Side-chain changes in a minibinder against a DUF4387 domain-containing protein

The target was a DUF4387 domain-containing protein from the Terrabacteria group, possibly a single domain of it, with the sequence: MNTIEQTVKYIRSKNAGPFWLTIDAFCNSAEDTRKVADAFEREREFIAHTYKVKPEDILVFCLNDIQVAKVSFPRVPIEGSRDERDMHGGQQYVSLLDILC

The starting design was an 83-residue minibinder with the sequence: GPDIIVFLEDDSVTIYLLNGKKNIMIDDDGVVLPTPPFDVPSDWKLVKEFTFNGKTVQIYKDGSLKDPEEKIKEAKELLKKIQ

Structure prediction before any mutation:
Amino acid sequence: MNTIEQTVKYIRSKNAGPFWLTIDAFCNSAEDTRKVADAFEREREFIAHTYKVKPEDILVFCLNDIQVAKVSFPRVPIEGSRDERDMHGGQQYVSLLDILC
Amino acid sequence: GPDIIVFLEDDSVTIYLLNGKKNIMIDDDGVVLPTPPFDVPSDWKLVKEFTFNGKTVQIYKDGSLKDPEEKIKEAKELLKKIQ
């Protein structure tokens, strides 16, 4: 078994407008894409705990046509409070790198 | 209200297609996510409004985005791709 870091070509996280955080794993094959998407689904409870969201609010996509495994979840809306921006940033994916797939 | 809302950030352009109860979000990779109805949060600023294929488009920027012009160009190209 390999980690997500060892499996993916490249991984990124970003805010997707005001309501979503999205983590994209760009893979080298359809097989690896499915393995990573399955790992995101298996680790749903871990991901929910890590990002402080409900497990049922996490959406996992296996996009074979472009070889992307995507996990998306709601973030706390930012309404001018700096305390609500602690999930902001492009490094949110780091917590997922050691997941086995 | 608008038919389409675009949100601009430093690292993303996201397009929301509004259809009452069943709104969808399209990210800058073309992936489609469902989204519930929403109000634009108060810390996002309207920077452009125009008509595209008979639809009213509003573009908002994140308060941290200092110069939206390149992102506005990117948003317009994405709108052309999804029609």

The site comprised target strand residues K14, N15, A16, W20, D24, L59, F61, L63, K70 and S72, and loop residues G17, P18, F19 and I66. It offered exposed backbone at N15 and G17, nonpolar surfaces around P18 and F19 and from W20 to L63, and positive charges at K14 and K70. In the starting design, binder E9, S12 and T14 hydrogen-bonded to that backbone, while F7, Y16, M25, V31, L33, F38, P41 and W44 covered the nonpolar surfaces. Binder D27, D28 and D43 formed salt bridges with target K70, K14 and R85, respectively.

All structures and outcomes described here were computationally predicted, and none was tested experimentally. Each variant was made from, and compared with, the best design up to that point, called the parent sequence. Changes always refer to the binder.

F38L left predicted binding about the same. The phenylalanine, in a binder loop, had rested against target F19, and leucine kept that contact, suggesting that a nonpolar side chain sufficed without an aromatic ring. Binder E9 gained a hydrogen bond to target N15, and binder P34 settled against target W20 and L59, but with no net benefit. The change was not kept.

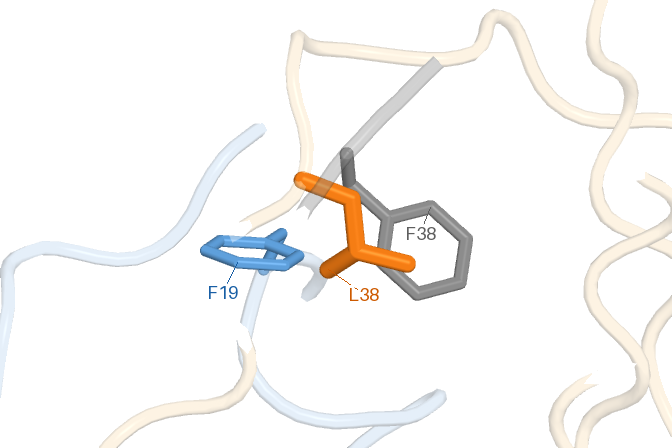
Binder change F38L beside target F19, with the old side chain in gray, the new one in orange and target residues in blue. The close-ups each come from a single predicted structure, whose polar contacts are dashed; only those that persist from model to model count as bonds in the text.

S12R was predicted to weaken binding. On the binder's second strand, serine had lain against target K14 and hydrogen-bonded to the backbone of N15. The variant could not be placed reliably on the target, so its contacts were unknown. A long, positive arginine was plausibly ill suited to a position close to both the target backbone and a lysine. Serine was retained.

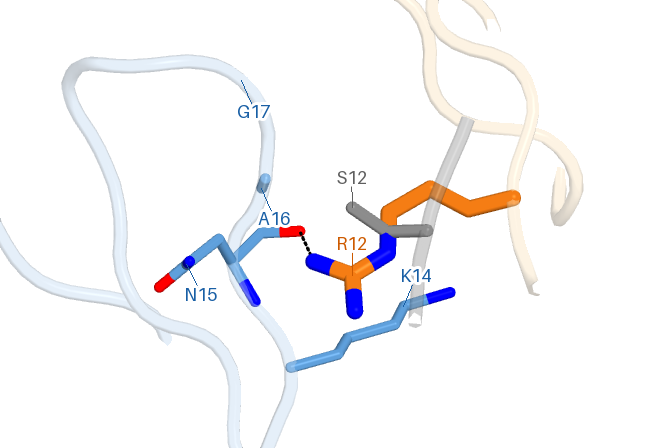
Binder change S12R with target K14, N15, A16 and G17.

Y16F+D29A ranked about level with the parent sequence. Binder Y16, on the second strand, had contacted target F19, whereas phenylalanine met A16 and G17. In the loop at position 29, alanine removed a negative charge near target D24 and only grazed L63, I66 and K70. The binder also shifted: its F7 left target G17 and P18, and its E9 exchanged a hydrogen bond to the G17 backbone for one to that of N15. Gains and losses may have cancelled, and the effects of the two changes could not be separated. Neither was kept.

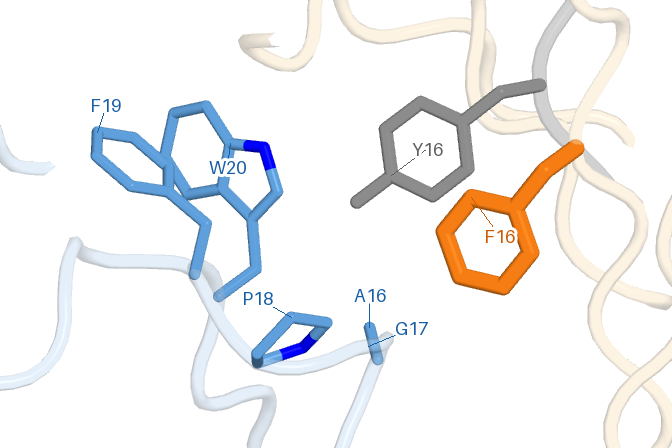
The Y16F change of the binder, shown with target residues A16 through W20.

D29K made the design less likely to bind, by the model. Replacing aspartate with lysine might have turned repulsion from target D24 into attraction, but the variant had no dependable bound arrangement. Target R12 and K70 also lay nearby, so a long, positive side chain may have met both crowding and new repulsion. The parent sequence stood.

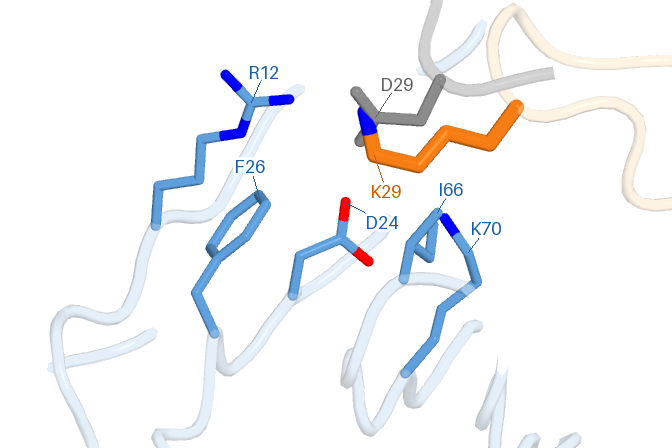
Binder change D29K among target R12, D24, F26, I66 and K70.

L33R was predicted to strengthen binding. Leucine, on the binder's fourth strand, had packed against target W20, L59 and F61. Arginine gave up F61 but stayed against W20 and L59 and added a hydrogen bond to S72, while binder F7 lost contact with target G17. The likely advantage was that arginine's hydrocarbon stem could cover nonpolar surface while its polar tip reached a hydroxyl that leucine could not bond with. This variant became the parent sequence.

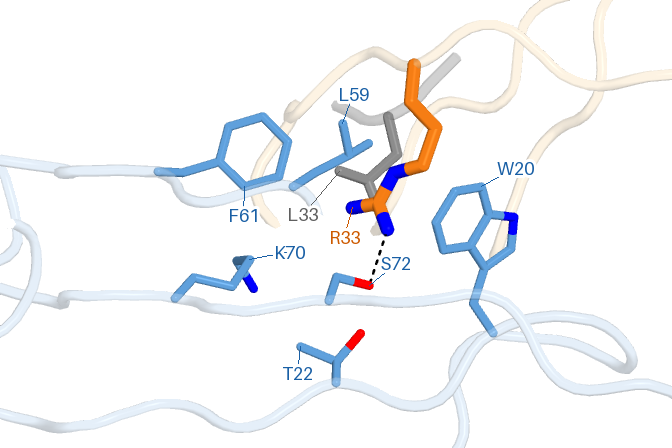
Binder change L33R with target W20, T22, L59, F61, K70 and S72.

D29E ranked far worse. In the new parent sequence, binder D29 formed a salt bridge with target K70 while remaining near D24. Glutamate preserved the charge and added just one methylene group, yet no reliable complex was predicted. This suggested that side-chain length mattered in this loop, although there were no contacts from which to confirm the cause. Aspartate was kept.

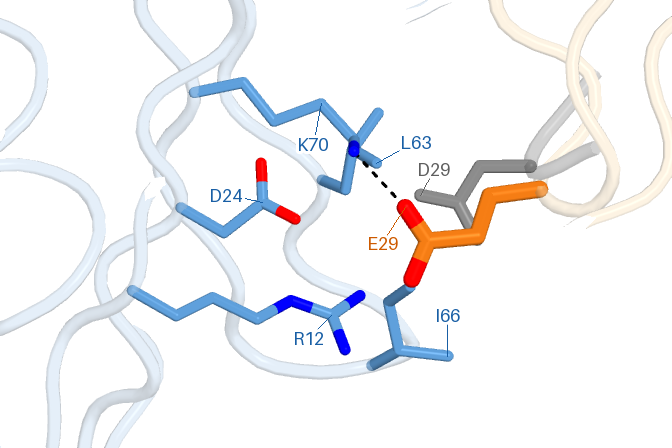
Binder change D29E near target R12, D24, L63, I66 and K70.

V31A was expected to reduce affinity. Valine, on the fourth strand, had sat against target F61 and L63; alanine touched F61 and K70 but lost L63. The binder moved, bringing its R33 near the like charge of target K70, and it lost the contact of F7 with target P18 and the hydrogen bond of E9 to the G17 backbone. Despite some new contacts, including a hydrogen bond from R33 to target T22, the smaller side chain appeared to seat the binder less well. It was not adopted.

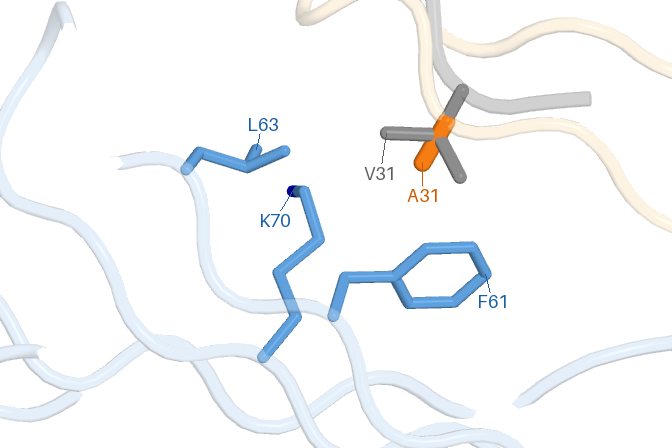
Binder change V31A facing target F61, L63 and K70.

The E9D variant was predicted to bind worse. From the first strand, glutamate had lain along target N15 and G17 and hydrogen-bonded to the G17 backbone. Aspartate made no consistent contact, probably because it was too short to reach. Binder F7 and P41 also came away from target P18, and T14 from A16, while R33 approached the positive K70. Glutamate stayed.

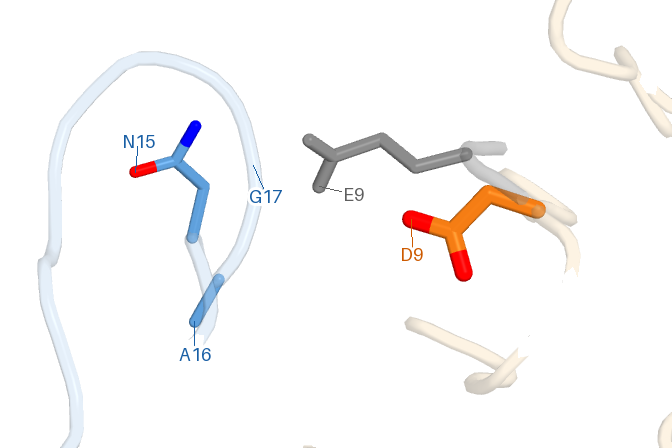
Binder change E9D alongside target N15, A16 and G17.

With V31K, predicted binding weakened sharply. A long, charged side chain replaced the valine that had covered target F61 and L63, and the binder's position became uncertain. Lysine probably paid for burying its charge on a nonpolar patch close to target K70. Together with the alanine result, this pointed to a need for a compact hydrophobic residue large enough to reach L63. Valine was retained.

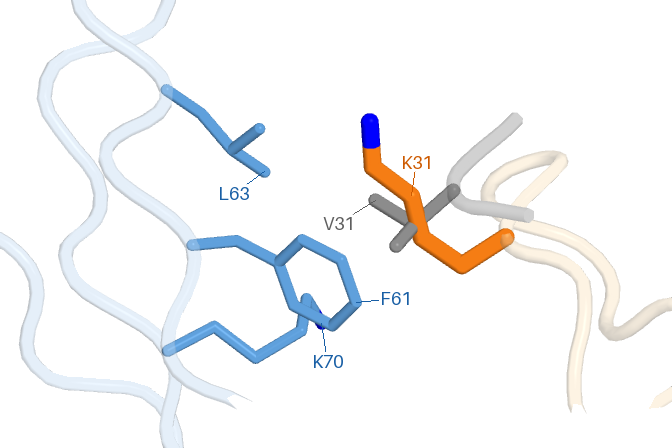
Binder change V31K with target F61, L63 and K70.

D11N made no appreciable difference to the ranking. The loop aspartate had packed against target K14 and shared a backbone hydrogen bond with it. Asparagine, similar in size but neutral, kept the packing without that bond. Neither the charge nor the bond therefore seemed essential, and the parent sequence was unchanged.

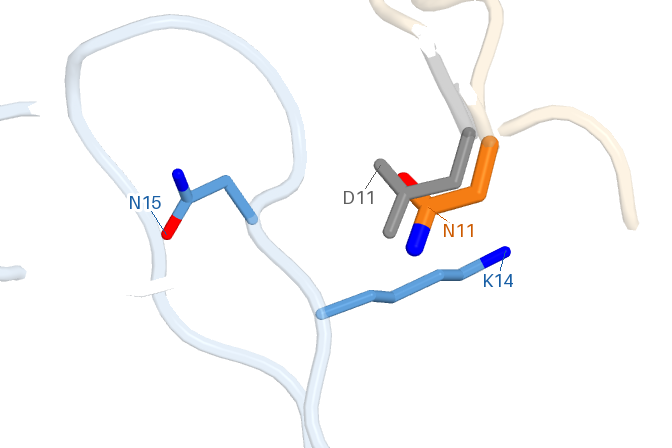
Binder change D11N next to target K14 and N15.

D43N was expected to enhance affinity. The aspartate, in a binder loop outside the main site, had formed a salt bridge with target R85, whereas asparagine only brushed E79 and R85. The contacts did not explain the gain. One possibility was that an exposed salt bridge contributed little and that a neutral residue sat more easily near the acidic E79. D43N joined L33R in the parent sequence.

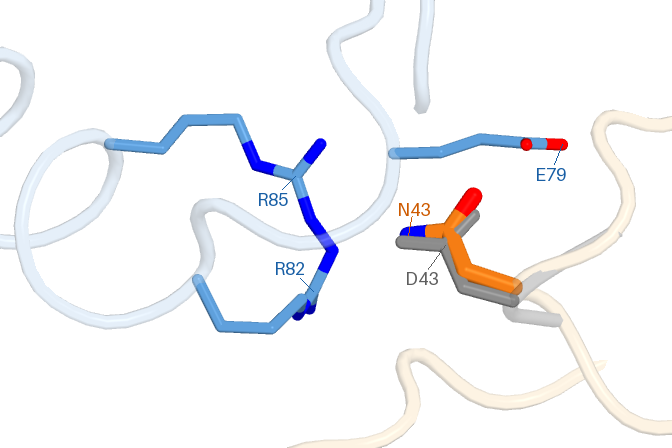
Binder change D43N with target E79, R82 and R85.

L8I+P34E was predicted to bind far better. Position 8, on the first strand, had no persistent target contact as either leucine or isoleucine. On the fourth strand, proline had just grazed target W20, and glutamate made no lasting contact. Elsewhere, binder F7 gained packing against target F19, and E9 lost its packing against G17. These small differences did not account for so large a gain. Isoleucine favors strands, and replacing proline restores a backbone amide hydrogen, so the benefit may have arisen within the binder's fold. Neither change could be credited alone, and both were carried forward.

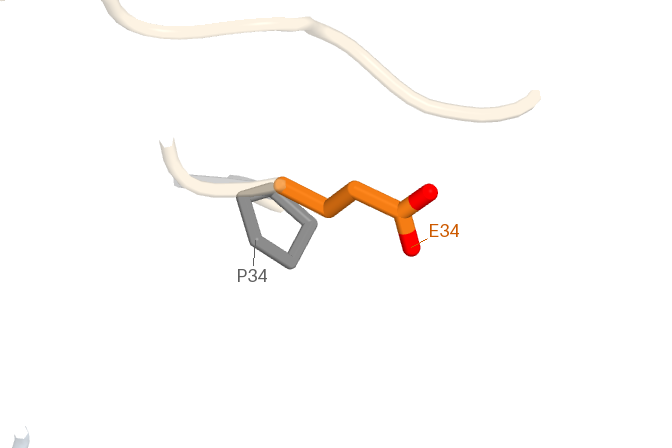
The P34E change of the binder, with no target residue close enough to be drawn.

V13I ranked much like the parent sequence. Neither valine nor isoleucine at this second-strand position made regular contact with the target, and both suit a strand. Binder T14 lost its hydrogen bond to the target G17 backbone and M25 lost contact with W20, without an evident net cost. The change was not taken up.

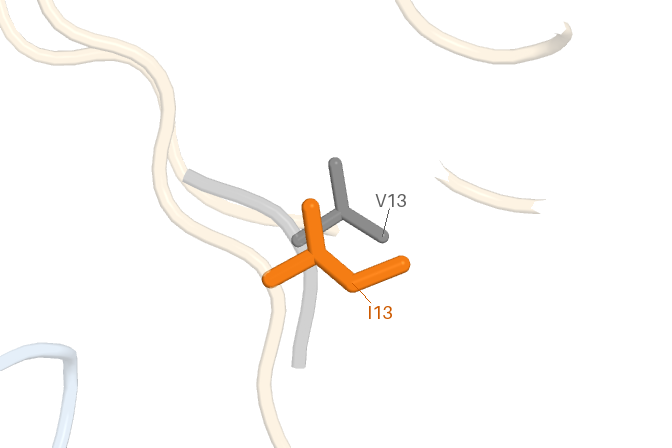
Binder change V13I, with no target residue near enough to be shown.

R33T lowered the predicted likelihood of binding. Arginine had spanned target W20 and L59 and hydrogen-bonded to S72, whereas threonine touched only L59. Although it could form hydrogen bonds, threonine was apparently too short to reach S72 or cover the tryptophan. Arginine remained.

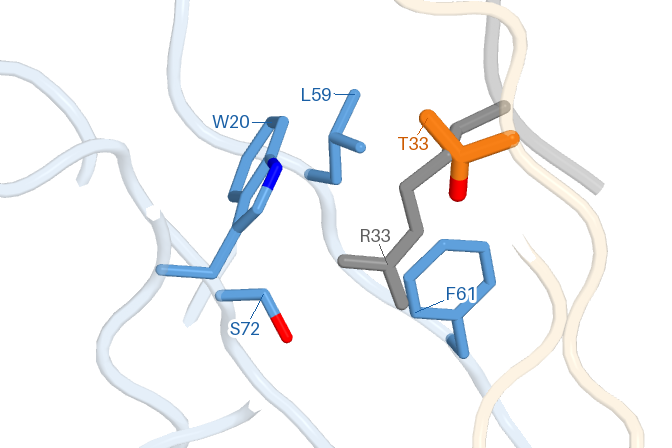
Binder change R33T with target W20, L59, F61 and S72.

R33L, a return to the starting residue, ranked worse. Leucine again packed against target W20, L59 and F61, but the hydrogen bond to S72 disappeared, as did the contact of binder M25 with target W20. Arginine thus outranked leucine in both backgrounds, supporting the inference that packing combined with polar reach suited this position better than packing alone. The reversion was not kept.

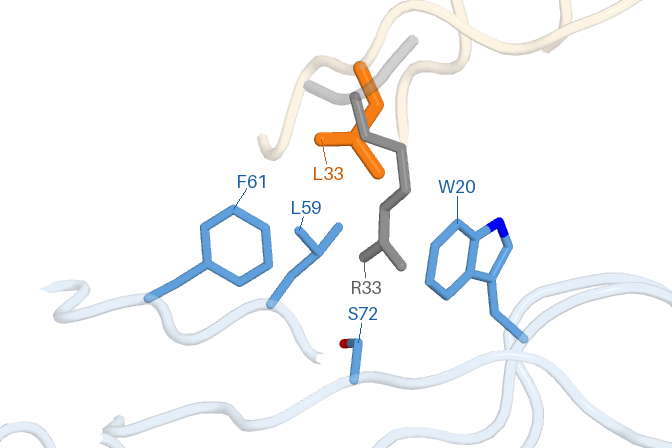
Binder change R33L beside target W20, L59, F61 and S72.

E9D+D29E was predicted to weaken binding. Binder D9 scarcely reached target N15 and G17 and lacked glutamate's hydrogen bond to the G17 backbone. Binder E29 kept the salt bridge with target K70 and added one with R12, but it remained near D24 and lost the packing that aspartate had made against L63, I66 and K70. Binder S12 gained a hydrogen bond to the target G17 backbone as T14 lost its own, and M25 left W20. Each change had ranked worse alone in an earlier parent sequence, and the added salt bridge did not rescue the pair. Neither was adopted.

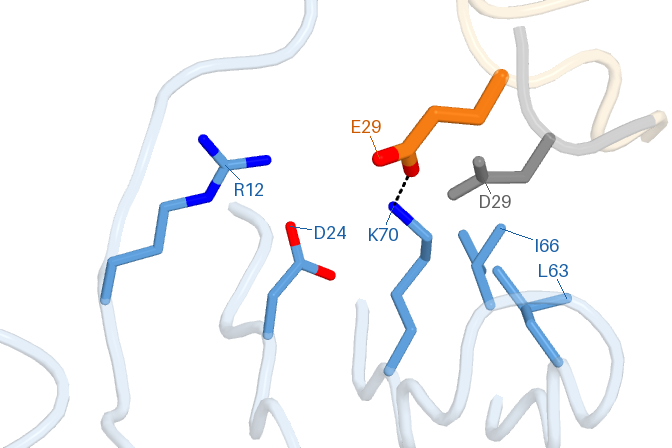
The D29E change of the binder, shown with target R12, D24, L63, I66 and K70.

The best design overall carried L8I+L33R+P34E+D43N. It ranked far better than the starting design and had a confidently predicted interface. Its sequence was: GPDIIVFIEDDSVTIYLLNGKKNIMIDDDGVVRETPPFDVPSNWKLVKEFTFNGKTVQIYKDGSLKDPEEKIKEAKELLKKIQ

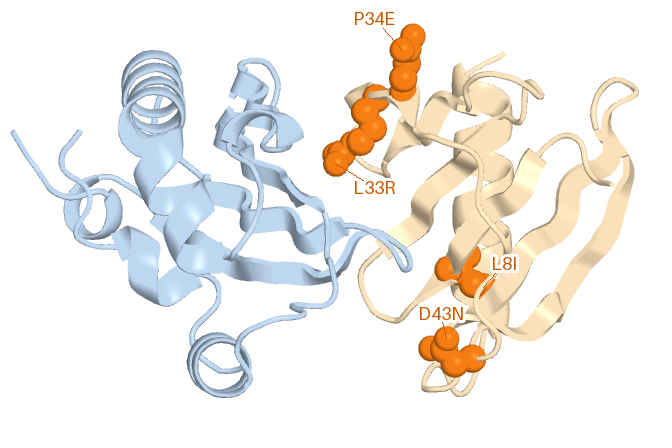
The whole final complex, with the target in pale blue, the binder in pale orange and side chains that differ from the start as orange spheres.

Overall, the predictions favored a binder that covered the target's nonpolar surfaces and placed polar groups of suitable length around them. Binder F7, F38, P41 and W44 covered target G17 to F19, with leucine tolerated at 38, and M25 lay against W20. Position 31 favored valine against target F61 and L63, and position 33 favored arginine, which crossed W20 and L59 to reach S72. Binder E9 and T14 hydrogen-bonded to the target G17 backbone, with glutamate's length preferred at 9. Binder D11 and D28 engaged target K14, although neutral asparagine also served at 11, and D27 and D29 paired with K70. Away from the main contacts, the predictions favored asparagine at 43 and the combination of I8 and E34, for reasons that remained uncertain. They argued against long, positive side chains at 12, 29 and 31, against lengthening the acid at 29, against shortening the side chain at 9 or 31, and against leucine or threonine in place of arginine at 33.